Q: The target is an acyl carrier protein from Pelagicoccus, with this sequence: MTSEDILVRIHKILTIDLDLAEGEEIAPDTNLIAEGFLDSINAMRLVSKIESEFDTKIPPRDLVPANFLSEQAMADYLARTLTPS

The starting design, a 93-residue minibinder, reads: SETLEKGKRLAYLAAYAQIKRAKKEGDREKAIEIAKKYKGQAKDLGEYLVEVEVGKEPNPSPEMVEEVKREAKKLVEEIERILDRVIEKLKSQ

Predicted complex (target, then binder):
């Protein structure tokens, strides 16, 4: 699964499943936290939805800004972790 | 619990990013307001995390529920303490 495929799914989760955009535009590099789209509860809901969507488990140590500030960061993280090496 | 640890990390990640942005913009009052917002949300987060953790078990025992609630209460108190210190430091700048 490519980062681009993952990005499309994450965007749908944010804008449709969780409706966190509330009509605002979210670009792949939008800082979701600093722009106010994610608070503590919504971020937890997002992580839980991602785990369900991709049948994966995100360890707490990976919940860091580099992996979760934007749709693109999350997509890149998931592409790395869902691909066996 | 792993659920509660995830919640704690996400709460600090969210609060840190917004506070840092407000400080970079030179808006100390906004940074204080954000810290107060996340402090005020700590109890709601704790309640949500209890719901998530208990919901993983189809037949949770009363002892299991009470232990999760106790862990969540400790988490909420920790978050509130840390954010109180952040607020105090911001006010003293």
């Amino acid at each position: 699964m490519t980062s681009e495929d993952i990005l499309v799914r994450i965007h749908k989760i944010l804008t449709i499943d969780l409706d966190l955009a509330e009509g605002e535009e979210i670009a792949p590099d939008t800082n979701l936290i600093a722009e106010g789209f994610l608070d503590s509860i919504n971020a937890m809901r997002l992580v839980s939805k991602i785990e369900s969507e991709f049948d994966t488990k995100i360890p707490p140590r990976d919940l860091v800004p580099a992996n979760f500030l934007s749709e693109q960061a999350m997509a890149d993280y998931l592409a790395r972790t869902l691909t066996p090496s | 619990s792993e659920t509660l640890e995830k919640g704690k990390r996400l709460a600090y990640l969210a609060a840190y990013a917004q506070i840092k942005r407000a400080k970079k913009e030179g808006d100390r009052e906004k940074a204080i307001e954000i810290a107060k917002k996340y402090k005020g949300q700590a109890k709601d987060l704790g309640e949500y995390l209890v719901e998530v953790e208990v919901g993983k078990e189809p037949n949770p025992s009363p002892e299991m529920v009470e232990e999760v609630k106790r862990e969540a209460k400790k988490l909420v108190e920790e978050i509130e303490r840390i954010l109180d210190r952040v607020i105090e430091k911001l006010k003293s700048q």

How does it sit on the target?

A: Every structure and outcome here is computed, and none of these binders has been made or tested. The binder uses its first two helices. On helix 1, L10 lies against target A43, M44, V47 and L63, and L13 against target I33, V64 and P65, with charged and polar contacts toward either end. Helix 2 covers target D39, S40, I41, M44 and R45.

Q: What is the expected effect of E2→D on binding?

A: It is expected to enhance binding, so this candidate becomes the current lead. At the start of helix 1, glutamate forms a salt bridge with target K57 and rests on target P60. The shorter aspartate keeps only the proline contact, so the contacts do not explain the gain.

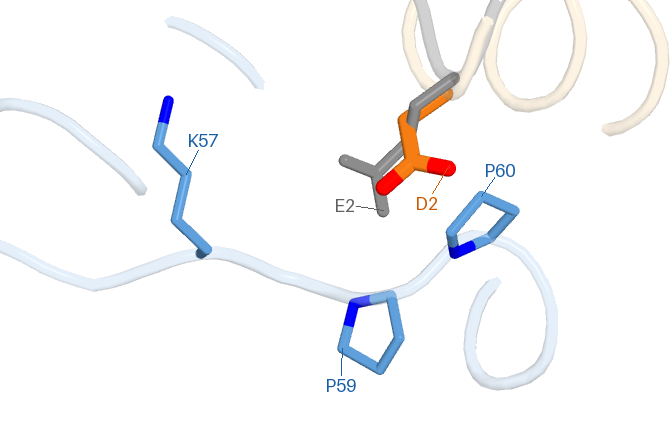
E2→D near target K57 and P60, with the old side chain in gray, the new one in orange and target residues in blue. Only one of the repeated predictions is pictured each time, with dashes for its possible hydrogen bonds; the text follows the consensus of the predictions, so the two can differ.

Q: Which binds more strongly, L13→E or the current lead?

A: The current lead, by prediction. Leucine covers target I33, V64 and P65, whereas glutamate touches only P65. Elsewhere, binder R9 gains contact with target L63 and binder Y48 loses target I41. A charged carboxylate is probably a poor partner for this nonpolar patch.

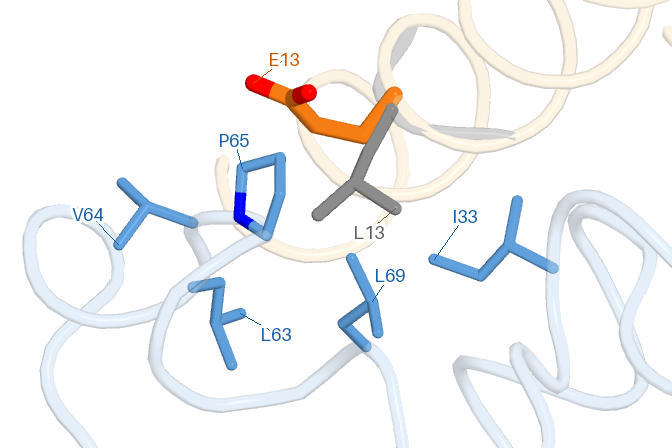
L13→E beside target I33, V64 and P65.

Q: What does E5→P do to the strength of the complex?

A: It weakens the modelled complex. Both residues lie against target P60, so the contacts offer no reason. Proline lacks a backbone amide hydrogen and may disturb this early part of helix 1.

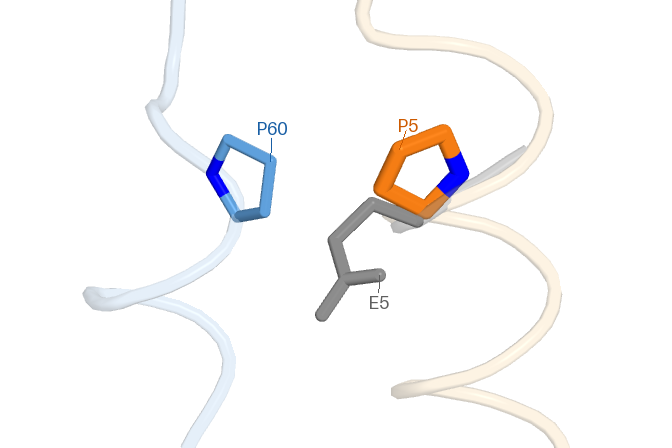
E5→P next to target P60.

Q: Does K6→N impair binding?

A: Yes, predicted binding is severely impaired. This helix 1 lysine runs along target M44, P60 and L63, forms a salt bridge with target E51 and hydrogen-bonds to the backbone of target I58. Asparagine keeps the packing but makes neither polar link, presumably because it is short and uncharged.

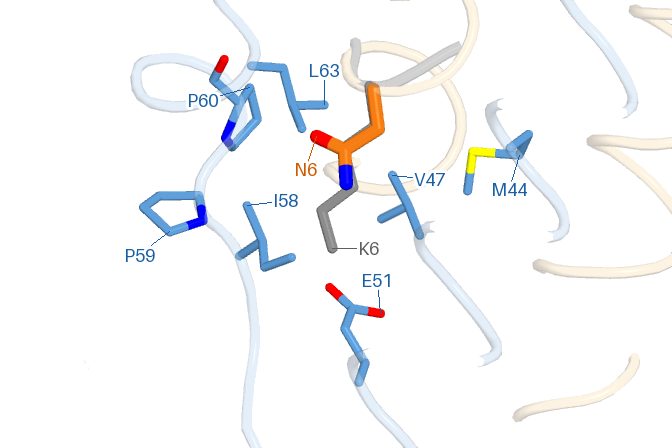
K6→N among target M44, E51, I58, P60 and L63.

Q: Is L13→F expected to raise or lower affinity?

A: It is expected to lower it. Phenylalanine meets the same target I33, V64 and P65 as leucine, and binder Q18 gains contact with I33. With no contact lost, the cause is unclear, though a flat, rigid ring may fit less well than a branched chain.

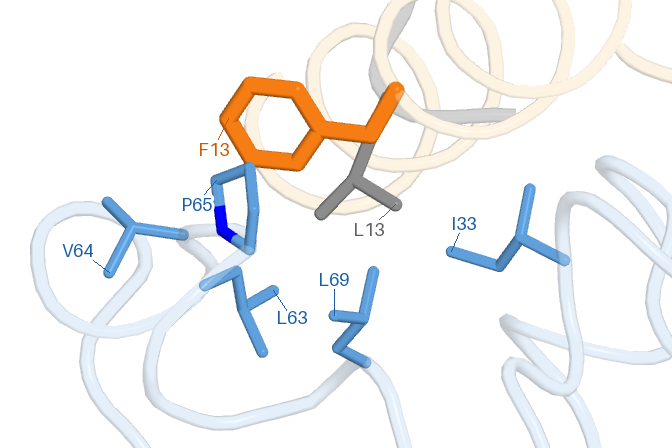
L13→F against target I33, V64 and P65.

Q: In short, how should A14→V affect binding?

A: It is expected to enhance binding greatly, and V14 joins D2 in the current lead. Midway along helix 1, alanine reaches only target D39, while valine touches target I33, L38, D39 and S40. Binder Q41 also settles against D39, hydrogen-bonding to it and to S40. The extra methyl groups seem to fill space that alanine leaves empty.

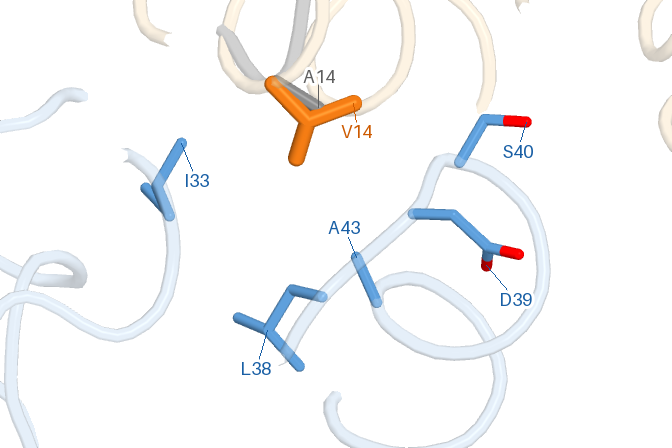
A14→V beside target I33, L38, D39 and S40.

Q: How does K6→M rank against the current lead?

A: The current lead is predicted to bind more strongly. Methionine preserves the packing on target M44, P60 and L63 and adds V47, but gives up the E51 salt bridge and the hydrogen bond to the I58 backbone. Asparagine loses those same links, which suggests that lysine's charged tip matters beyond its packing.

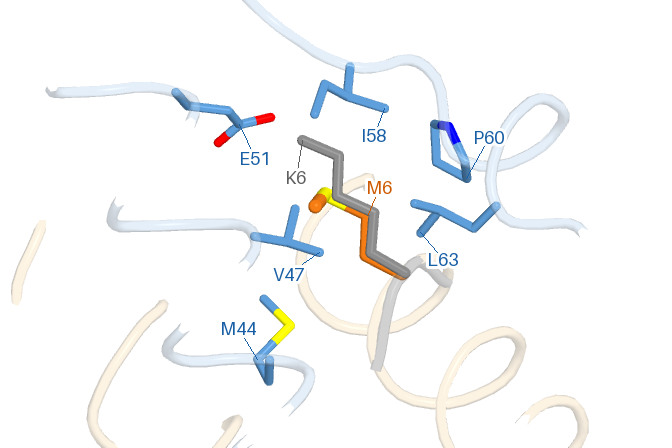
K6→M among target M44, V47, E51, I58 and L63.

Q: What happens to the strength of the complex with A11→L?

A: The modelled complex gets stronger, and L11 is carried forward with D2 and V14. Alanine on helix 1 only grazes target S40, whereas leucine sits against it, although binder V14 loses its own contact with that serine. The larger side chain plausibly covers this spot better.

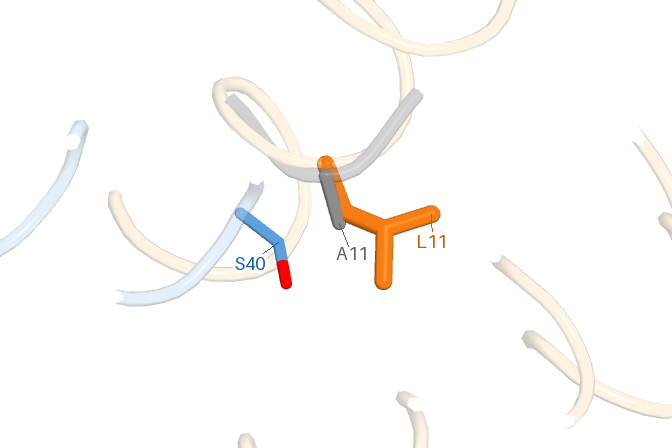
A11→L next to target S40.

Q: Is binding impaired by L49→W?

A: Yes, and heavily, according to the prediction. The helix 2 leucine rests on target M44, but tryptophan finds no lasting contact with the target. Binder D44 picks up target I41, while binder K6 loses target M44 and binder Y38 and L45 lose target S40. The bulky ring may shift how the helices sit.

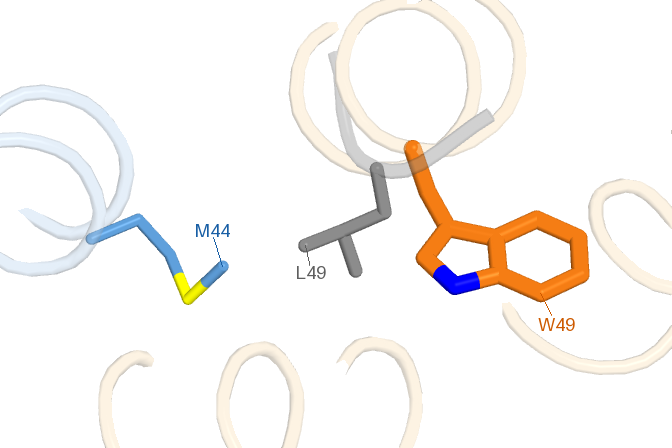
L49→W near target M44.

Q: Would L45→Y be affinity-enhancing or affinity-reducing?

A: It is expected to be reducing. Tyrosine keeps this helix 2 leucine's contacts with target S40 and I41 and extends to target M44. However, binder K6 loses M44, and binder Y38 loses target D39 and S40. The ring appears to win its extra contact at the expense of other residues.

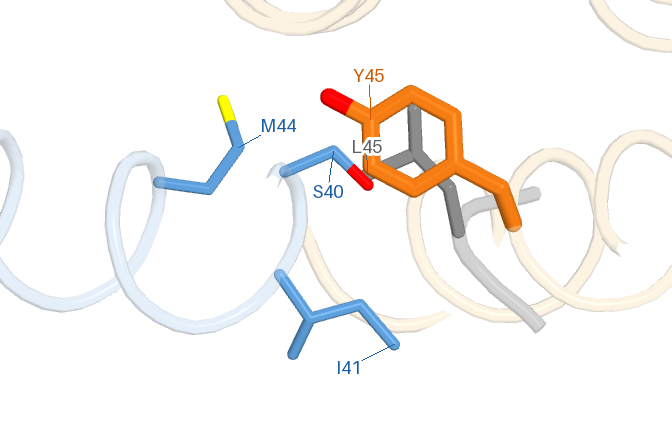
L45→Y beside target S40, I41 and M44.

Q: What effect is expected from R21→Y?

A: Essentially none on predicted binding, so the current lead stays. Late in helix 1, arginine touches target A34 and forms a salt bridge with target E35. Tyrosine keeps A34 and trades the bridge for a hydrogen bond to target N31. The exchange may be even, or neither link may count for much.

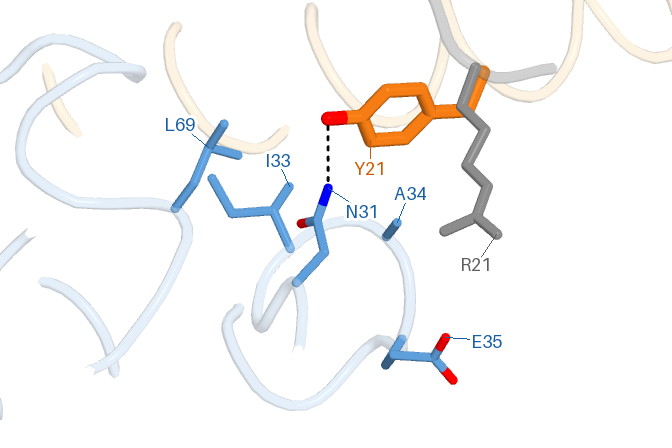
R21→Y near target N31, A34 and E35.

Q: Between L13→Q and the current lead, which is the stronger binder?

A: The current lead appears stronger in the prediction. Glutamine retains target V64 and adds a hydrogen bond to the backbone of target L63, but loses I33 and P65. Binder Q18 also stops packing on I33. The new polar link apparently cannot replace leucine's nonpolar coverage.

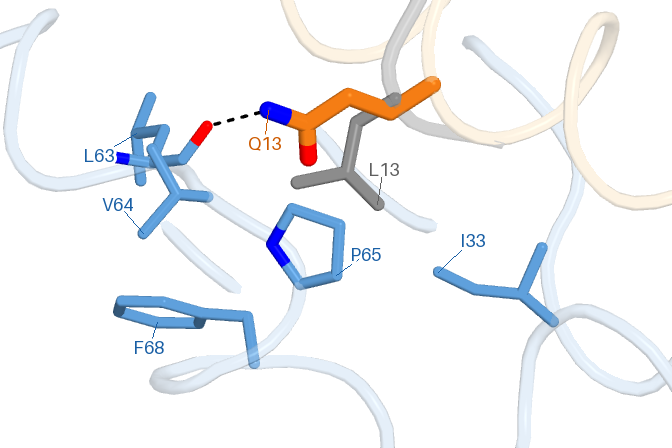
L13→Q near target I33, L63, V64 and P65.

Q: What does L13→Y do to the complex?

A: It is predicted to weaken it. Tyrosine touches target V64 and P65 but not I33, and binder Q18 again loses its packing on I33. Since charged, polar and aromatic replacements all fall short, this patch seems to prefer both the shape and the nonpolar character of leucine.

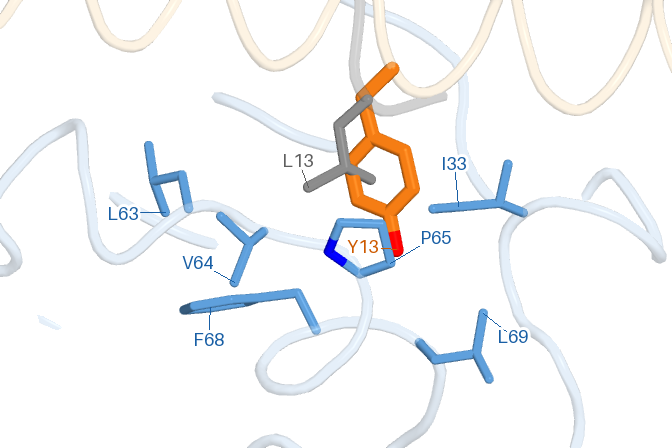
L13→Y beside target I33, V64 and P65.

Q: Does L11→M harm binding?

A: Yes, computed binding suffers. Methionine lies against target S40 just as leucine does, and the only contact lost is the packing of binder Q41 on target D39. That is little to go on, but the more flexible, unbranched chain may support this region less firmly.

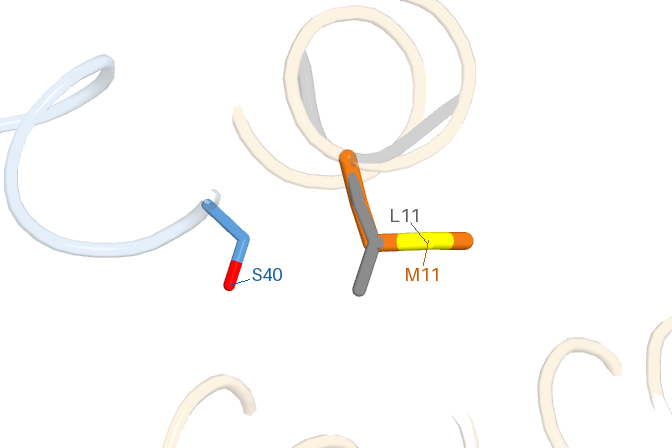
L11→M next to target S40.

Q: Should R21→N increase or reduce affinity?

A: It is expected to do neither, and arginine stays. Asparagine loses both target A34 and the salt bridge with target E35, leaving no stable contact. Taken with the tyrosine result, this suggests that position 21 adds little, perhaps because it lies at the edge, where water competes for charged groups.

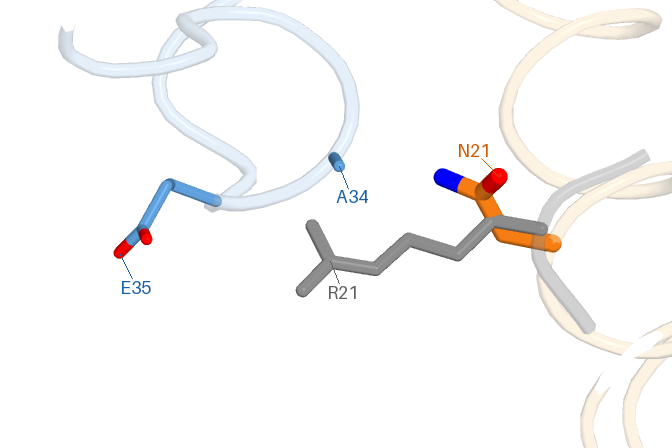
R21→N near target A34 and E35.

Q: What is the short answer on how R9→G affects binding?

A: It is expected to diminish binding sharply. This helix 1 arginine leans on target P60, while glycine, with no side chain, keeps no consistent contact. Glycine also tends to destabilize helices, so the cost could come from lost packing, a looser helix or both.

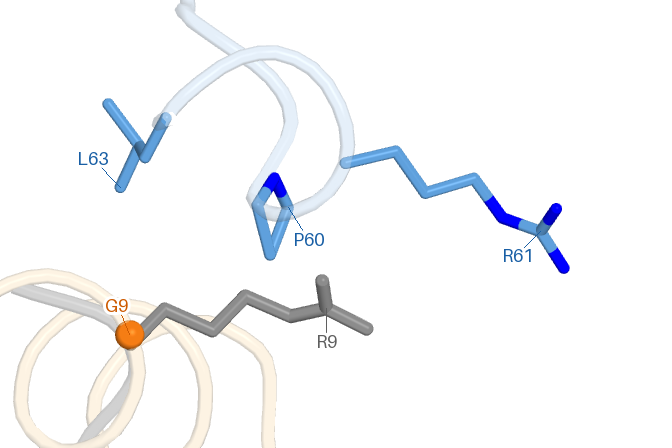
R9→G near target P60, R61 and L63.

Q: Which ranks higher for binding, Q18→R or the current lead?

A: The current lead is the stronger in the computed comparison. On helix 1, glutamine packs on target I33 and hydrogen-bonds to its backbone. Arginine does both and also bonds to the backbone of target L38. Yet binder Y38 and L45 lose target S40, and binder Q41 stops packing on target D39, so the longer side chain may unsettle helix 2.

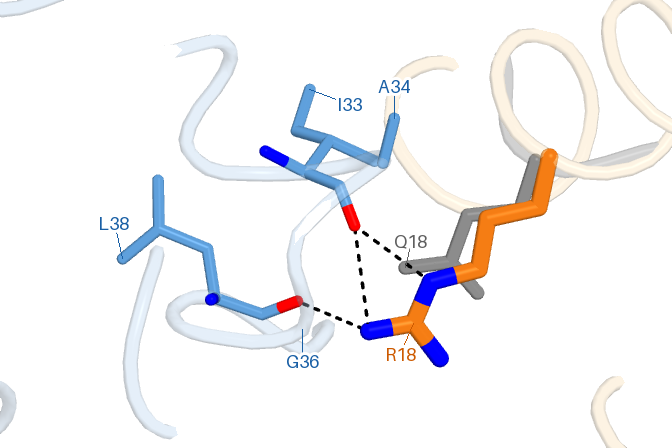
Q18→R beside target I33, A34 and L38.

Q: How does Q41→R change the strength of the complex?

A: It weakens the predicted complex. The helix 2 glutamine lies against target D39 and hydrogen-bonds to both D39 and S40. Arginine replaces all of that with a salt bridge to D39. Although the charges match, the compact amide, which can both donate and accept hydrogen bonds, seems to suit this site better.

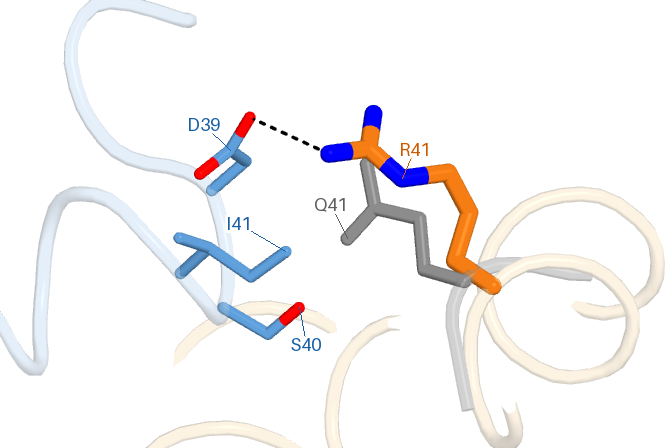
Q41→R near target D39 and S40.

Q: Which design comes out best overall?

A: The one carrying E2→D + A14→V + A11→L. It is predicted to bind far better than the starting design, with a confidently modelled interface, and A14→V is the largest step along the way.

Its sequence is: SDTLEKGKRLLYLVAYAQIKRAKKEGDREKAIEIAKKYKGQAKDLGEYLVEVEVGKEPNPSPEMVEEVKREAKKLVEEIERILDRVIEKLKSQ

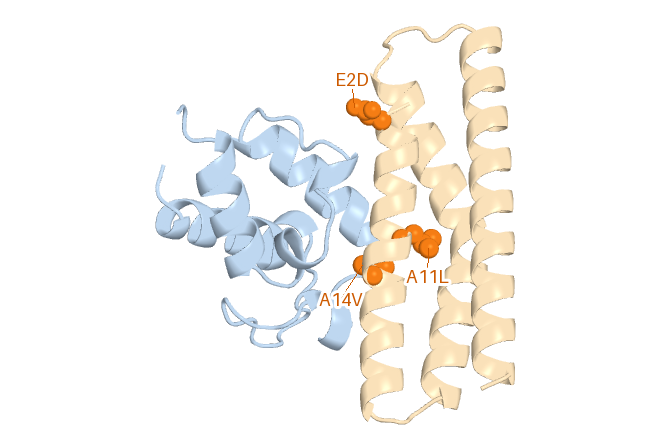
The final complex, with the target in pale blue, the binder in pale orange and the side chains that differ from the start as orange spheres.

Q: What does this target want from a binder?

A: The predictions favor aliphatic side chains of moderate size across the middle of the interface. On helix 1, that means V14 against target I33 and D39, L11 on target S40, and L13 over target I33, V64 and P65. On helix 2, L45 suits target S40 and I41, and L49 suits target M44. Binder L10 and Y48 also pack around M44, but no candidate varies them.

They also favor particular polar residues: a long, positive K6 reaching target E51 and the I58 backbone, Q41 bonding to target D39 and S40, and Q18 at the backbone of target I33. Near target P60, they prefer aspartate to glutamate at binder position 2 and retain R9. Binder position 21 tolerates both replacements tried.

The changes they disfavor are aromatic rings at binder positions 13, 45 and 49, polar or charged groups at 13, methionine at 11, neutral substitutes for K6, arginine in place of Q18 or Q41, and proline at 5 or glycine at 9 in helix 1. An added contact or salt bridge is no guarantee of better predicted binding, especially when other contacts are lost in exchange.